Q: How does a binder grip a helical surface whose greasy patches are hemmed in by charged side chains? The target is the flagellar protein FliJ from Planctomycetota, and the starting design is a 93-residue minibinder.

Target sequence: MLKFEWRLQKLLDLKLKQEQALRAELIAVTEQAVALRGQILMERTLLRQRLSEAERLPAVERMARQEFVLHYSQVTETAIRGMEQKLDQLEMVRRNKIQEILTVRKFRKGLEKLRARAQEEFELEQQRQDQKQTDDRNTIGYARRIMQPA

Starting sequence: MEVSEELFEDALEELNELYEDAIELFPEIPDDPEAIEEMQELRKMFLKKFRRFYKSLRKSGDLSREELMRYFFKISRGFARAATAVVLRALEK

A model of the two together, with the target as the first chain:
Amino acid sequence: MLKFEWRLQKLLDLKLKQEQALRAELIAVTEQAVALRGQILMERTLLRQRLSEAERLPAVERMARQEFVLHYSQVTETAIRGMEQKLDQLEMVRRNKIQEILTVRKFRKGLEKLRARAQEEFELEQQRQDQKQTDDRNTIGYARRIMQPA
Amino acid sequence: MEVSEELFEDALEELNELYEDAIELFPEIPDDPEAIEEMQELRKMFLKKFRRFYKSLRKSGDLSREELMRYFFKISRGFARAATAVVLRALEK
Repeated sequence: MLKFEWRLQKLLDLKLKQEQALRAELIAVTEQAVALRGQILMERTLLRQRLSEAERLPAVERMARQEFVLHYSQVTETAIRGMEQKLDQLEMVRRNKIQEILTVRKFRKGLEKLRARAQEEFELEQQRQDQKQTDDRNTIGYARRIMQPA
Repeated sequence: MEVSEELFEDALEELNELYEDAIELFPEIPDDPEAIEEMQELRKMFLKKFRRFYKSLRKSGDLSREELMRYFFKISRGFARAATAVVLRALEK
């Protein structure tokens, strides 16, 4: 009995590897988004803390501290807006990665269906060849007995 | 430096929003009740871990903004990884 060897097996293997690589990339992008969310939270919290500290100062010191805190607040809010824009970009990359995974998976499942059909046809052809060999042996054996008079 | 309850609740809010974002970005999940339930259980589990960590830090006296945020990153990464796995399993159906 011959072994089943499928012409497109290397292409199927390639698509399986491609799908796994895309899944790893999706996880990496998701972790980057999480890290950025944590940075935004940290900057907001630090800003809130500095505003609270400034409110507790005596009136004499408050004017100088208020100017510093206003400048710090402007810089911090600009940085947060930049991080939020990058987070939006990462979320778009994540959505695109999911679509890529779905596309590759659809292709892979199509290849698996073709392989199942090829395997079924191979098995049917092996049955036909096995039956033919059995028929040929019976015919040859009968012919030899007739041609060899006892 | 002490961690205020305000910082802790802000961190919980960000973790909760991460869960909601994952659901909105994977529209396939709303059509799969099993996946939605898994995501809700993941949210509960990771929020519970964060609350336990905060209680532990308060008892030990090692409560700092840096330690709370380090643990927030660790927990949020675990949630993001687990949530992504749930979505990918749902898509395989």

A: It has to cover the nonpolar patches while accommodating the charges. The binder's first and third helices lie along a strip that includes target Leu26, Val34, Leu41, Met42 and Ile98. At the edges, binder Glu6 and Asp10 pair with target Arg48, and binder Asp21 with target Arg37. All structures and binding effects here come from evaluating computer-modelled interfaces, and none is measured.

Q: Each candidate is compared with the incumbent, the best design so far. What does I29V do?

A: It ranks higher and becomes the incumbent. Binder residue 29 sits in a loop and has no lasting contact with the target as either isoleucine or valine, so any effect is presumably indirect. Elsewhere, binder Glu24 gains a salt bridge to target Arg95 and the Lys93 backbone a hydrogen bond to target Arg105, while some nonpolar contacts disappear.

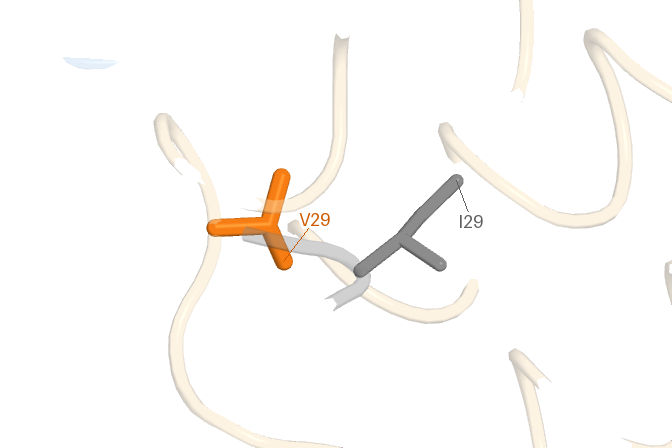
I29V, with the old binder laid onto the new pose, the old side chain gray and the new one orange; target residues, blue in close-ups, are too distant to be drawn. Each close-up shows one of several predicted models, with close polar atoms joined by dashes; the text counts only contacts that most of the models share.

Q: What about A11S?

A: Predicted binding is reduced. Both alanine and serine at this position in the binder's first helix only graze target Leu41. A hydroxyl may be unwelcome beside a leucine, and serine favors helices less than alanine does, but the contacts do not settle the cause.

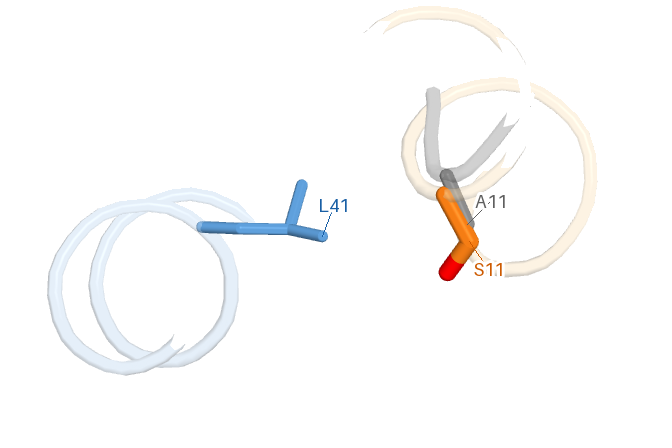
A11S beside target Leu41.

Q: And V3M+L18A+R65A?

A: This candidate ranks far lower. In the binder's first helix, Met3 loses valine's faint contact with target Gln49, and Ala18 gives up leucine's hold on target Val34 and Arg37. In the third, Ala65 lacks arginine's close contact with target Leu46 and its hydrogen bond to Gln49. The alanines probably leave the interface underfilled, though no single mutation can be blamed.

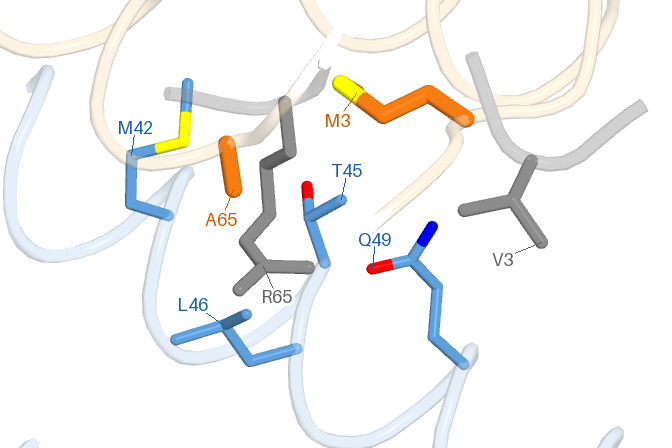
R65A and V3M with target Met42, Thr45, Leu46 and Gln49.

Q: How does L25R fare?

A: It is predicted to be damaging. Binder Leu25, late in the first helix, rests against target Arg94. Arginine trades that for a salt bridge to target Glu91, and binder Glu24 loses its bridge to target Arg95. An arginine's stem offers nonpolar surface, and covering it here seems worth more than an exposed charge pair.

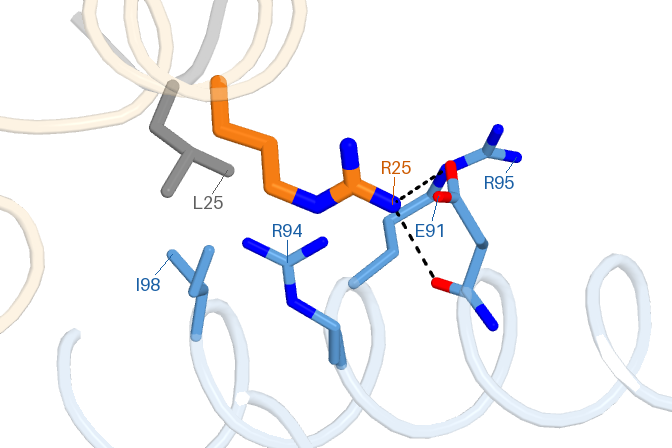
L25R among target Glu91, Arg94, Arg95 and Ile98.

Q: What happens with V3T+L25K+R81F?

A: The combination ranks lower. Binder Thr3 and Lys25 make no persistent target contact, while Phe81, in the third helix, exchanges arginine's salt bridge to target Glu31 for contact with target Ile27. The binder also shifts on the target. Losing Leu25 again may matter, but the causes cannot be separated.

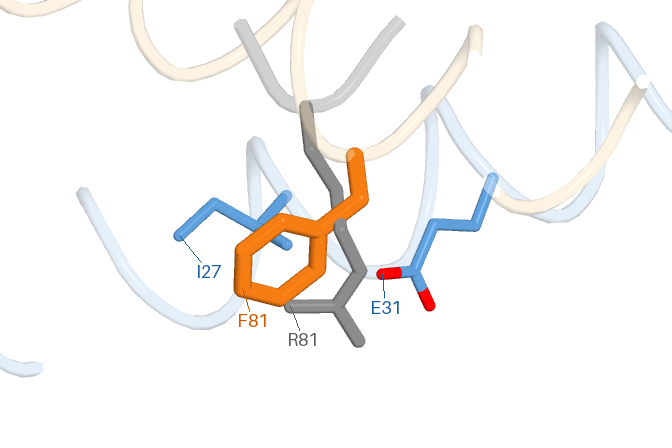
R81F near target Ile27 and Glu31.

Q: What does L91I do?

A: Predicted binding is improved, and this becomes the incumbent. Near the end of the binder's third helix, leucine lies against target Ile101 and Leu102, with a backbone hydrogen bond to target Arg105. Isoleucine keeps these and also reaches target Ile98, so its earlier branch point seems to suit this nonpolar cluster. Binder Glu92 gains a salt bridge to target Lys109 too.

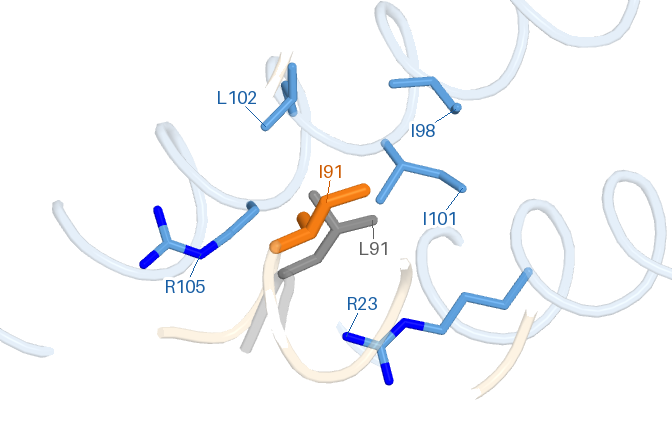
L91I with target Arg23, Ile98, Ile101, Leu102 and Arg105.

Q: How about R65D?

A: It is predicted to be tolerated, ranking about level with the incumbent, which stays. Binder Arg65 leans on target Leu46 and hydrogen-bonds to Gln49, whereas aspartate merely brushes target Thr45. Those arginine contacts appear dispensable, which hints that the earlier alanine-bearing triple suffers mainly at another position.

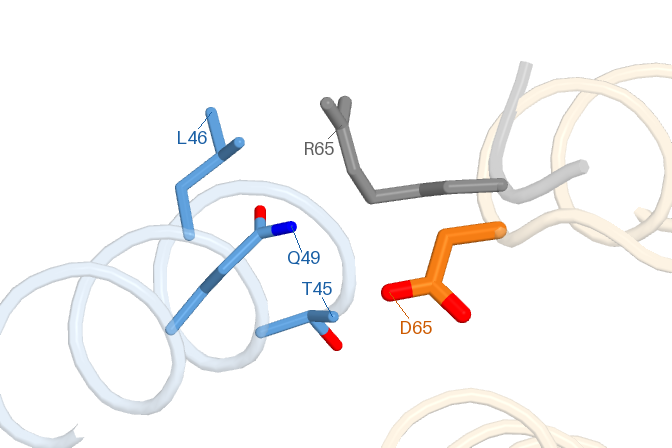
R65D near target Thr45, Leu46 and Gln49.

Q: And S76Y?

A: Predicted binding is greatly reduced. Ser76, in the binder's third helix, only skims target Val34. Tyrosine presses against target Val34 and Arg37, but binder Leu18 loses both of those partners, and binder Leu88 loses target Leu26. The ring apparently crowds into space that the first helix already fills.

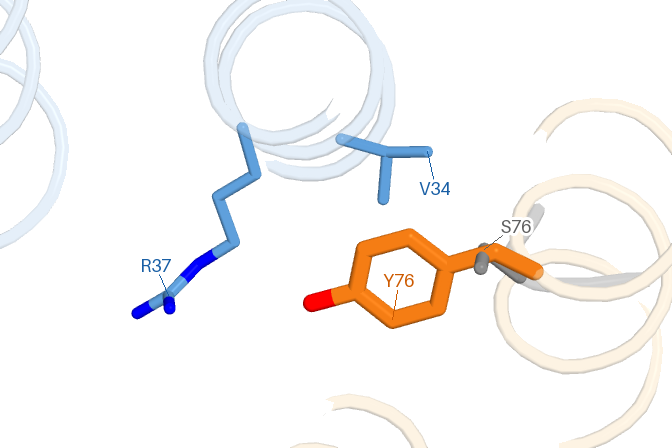
S76Y with target Val34 and Arg37.

Q: What comes of A11S+E24D+L88F?

A: It ranks far lower. Binder Ser11 still just grazes target Leu41, and the shorter Asp24 loses glutamate's light contact with target Arg95. Phe88, in the third helix, keeps target Arg23 but swaps Leu26 for Ile101, while binder Ile91 loses target Leu102. A11S is already unfavorable alone, though it need not explain the whole drop.

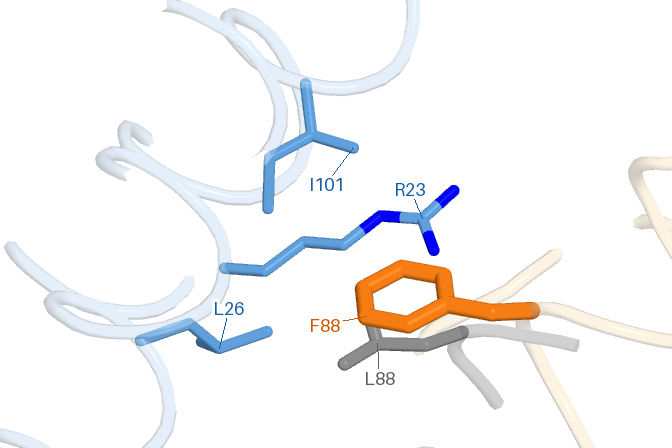
L88F, from the triple mutant, with target Arg23, Leu26 and Ile101.

Q: What does L88F do by itself?

A: Predicted binding is essentially unchanged, so the incumbent stands. Here phenylalanine keeps leucine's contacts with target Arg23 and Leu26 and adds Ile27, while binder Thr84 loses target Leu26. The gain and loss may cancel. The preceding drop therefore probably involves the other mutations or their combination with this one.

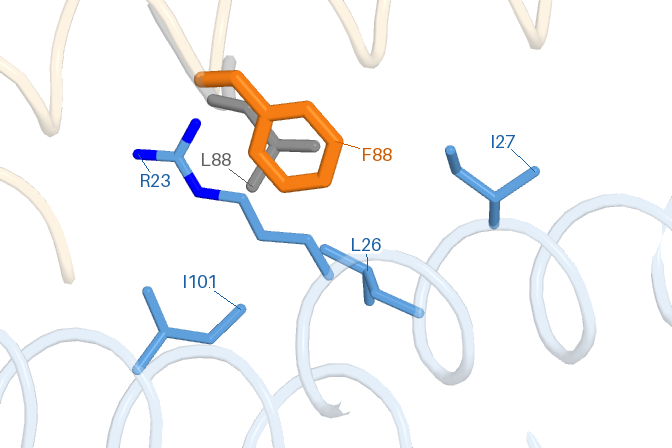
L88F alone, with target Arg23, Leu26, Ile27 and Ile101.

Q: What about M69L?

A: It ranks about the same and is not adopted. At this position in the binder's third helix, methionine and leucine both cover target Leu41 and Met42. The patch seems to accept either medium-sized hydrophobic side chain.

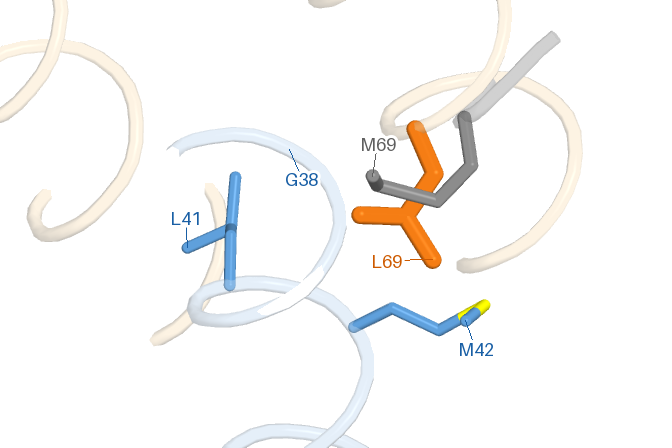
M69L with target Gly38, Leu41 and Met42.

Q: How does L7M+D10R+E92A fare?

A: The set is predicted to be very damaging. In the binder's first helix, Met7 keeps target Thr45 but loses Leu41, and Arg10 replaces a salt bridge to target Arg48 with a meeting of like charges. At the end of the third helix, Ala92 forfeits glutamate's bridges to target Arg23, Arg108 and Lys109. Poorer charge matching at both ends is a likely cause, although the individual shares are unknown.

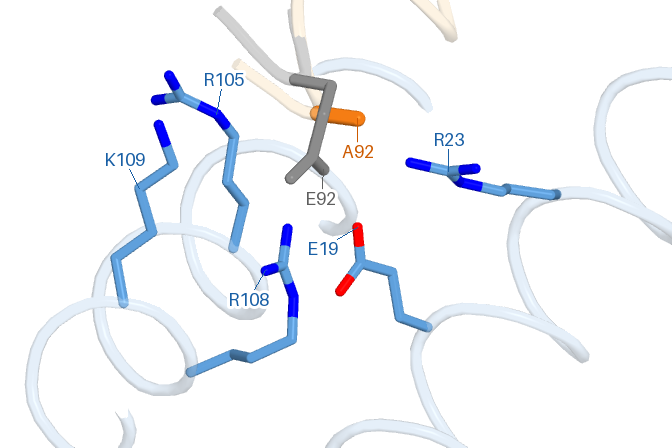
E92A among target Glu19, Arg23, Arg105, Arg108 and Lys109.

Q: And E6Q+L18I+R77L?

A: This candidate ranks higher and takes over as incumbent. Binder Gln6 settles against target Arg48, which glutamate only brushes in the previous incumbent. Ile18 retains leucine's contacts with target Val34 and Arg37, and Leu77, in the third helix, lies against target Glu31 as arginine does. Binder Val3 and Leu25 also gain contact with target Gln49 and Arg95, respectively. A snugger first helix may be responsible, but no mutation can take the credit alone.

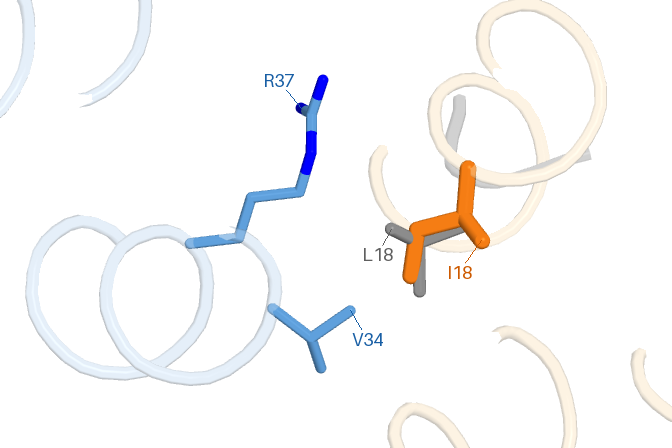
L18I with target Val34 and Arg37.

Q: What does E28Q do?

A: It leaves predicted binding about unchanged and is not kept. Glu28, in a binder loop, has no stable target partner, whereas glutamine reaches target Arg95 and Ile98. Such contacts at the rim evidently need not bring a net gain.

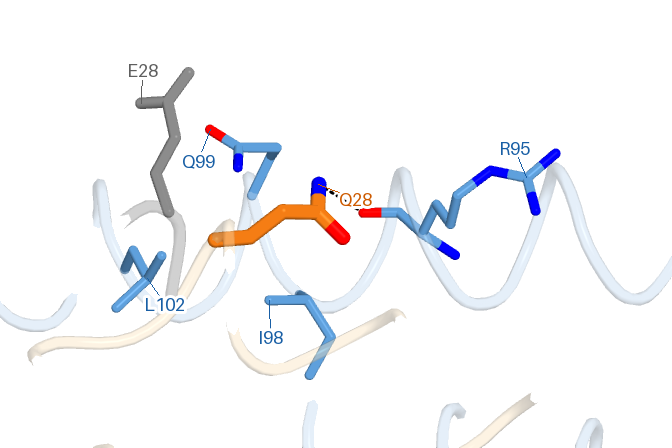
E28Q near target Arg95, Ile98, Gln99 and Leu102.

Q: What about M69L on this incumbent?

A: Again it is predicted to be tolerated, and the binder keeps its methionine. Leucine holds target Leu41 and Met42 but loses Gly38, while binder Glu14 gains a salt bridge to target Arg44. Coverage of the same hydrophobic pair probably explains the similar ranking.

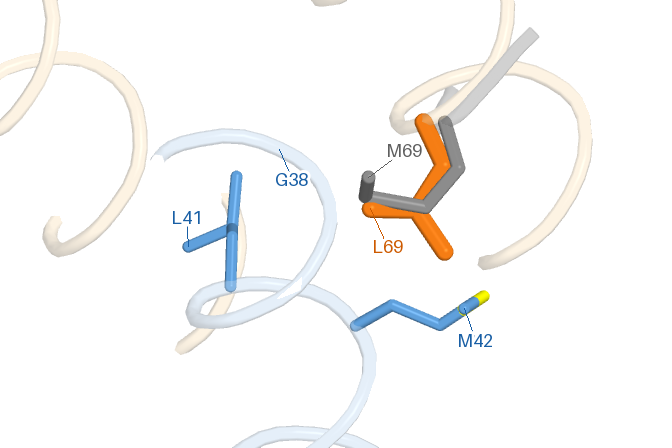
M69L in the newer incumbent, with target Gly38, Leu41 and Met42.

Q: What happens with L25N+F73Q+E92D?

A: Predicted binding is sharply reduced. Binder Asn25 loses leucine's contacts with target Arg94, Arg95 and Ile98. Gln73, in the third helix, no longer covers target Gly38 as phenylalanine does, and only skims Ala35. The shorter Asp92 bridges to target Arg23 and Arg105 but misses Arg108 and Lys109. Lost nonpolar cover and lost reach may both contribute.

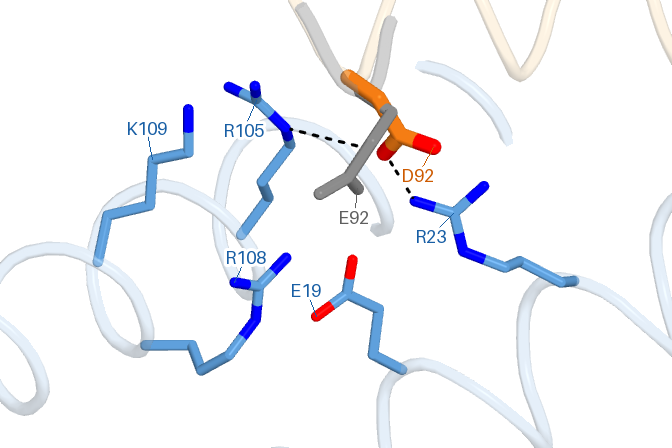
E92D among target Glu19, Arg23, Arg105, Arg108 and Lys109.

Q: Which design comes out on top?

A: The one carrying E6Q+L18I+I29V+R77L+L91I. It ranks far higher than the start, and its interface is predicted with confidence.

Final sequence: MEVSEQLFEDALEELNEIYEDAIELFPEVPDDPEAIEEMQELRKMFLKKFRRFYKSLRKSGDLSREELMRYFFKISLGFARAATAVVLRAIEK

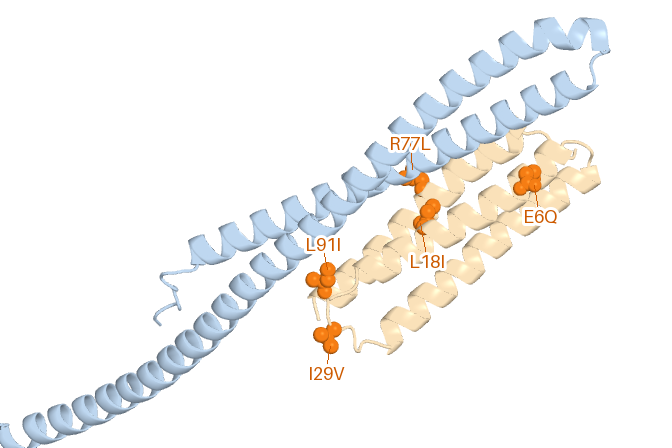
The whole final complex, with the target pale blue, the binder pale orange and the side chains that differ from the start as orange spheres.

Q: So what does this target want from a binder?

A: The predictions favor a well-fitted hydrophobic strip. That means isoleucine at binder 91 for target Ile98 and Leu102, leucine at 25 against target Arg94, Arg95 and Ile98, and isoleucine or leucine at 18 over target Val34. Binder 69 accepts methionine or leucine, and 88 leucine or phenylalanine. Binder Leu7, Phe72 and Phe73 cover the area around target Gly38 and Leu41, though none is tested alone. Valine is preferred at loop position 29, for unclear reasons.

Around that strip, the predictions favor keeping acids opposite the target's positive charges: binder Asp10 for Arg48, Glu14 and Asp21 for Arg37, Glu24 for Arg95, and Glu92 for Arg23, Arg108 and Lys109. The evidence for these comes from modelled contacts and combined mutations. Binder 28 and 65 appear more forgiving.

The predictions argue against serine at binder 11, a bulky ring at 76, charged or polar residues at 25 and, less certainly, alanine at 18 or a positive charge facing target Arg48. A new contact is of doubtful value when it displaces one that already fits.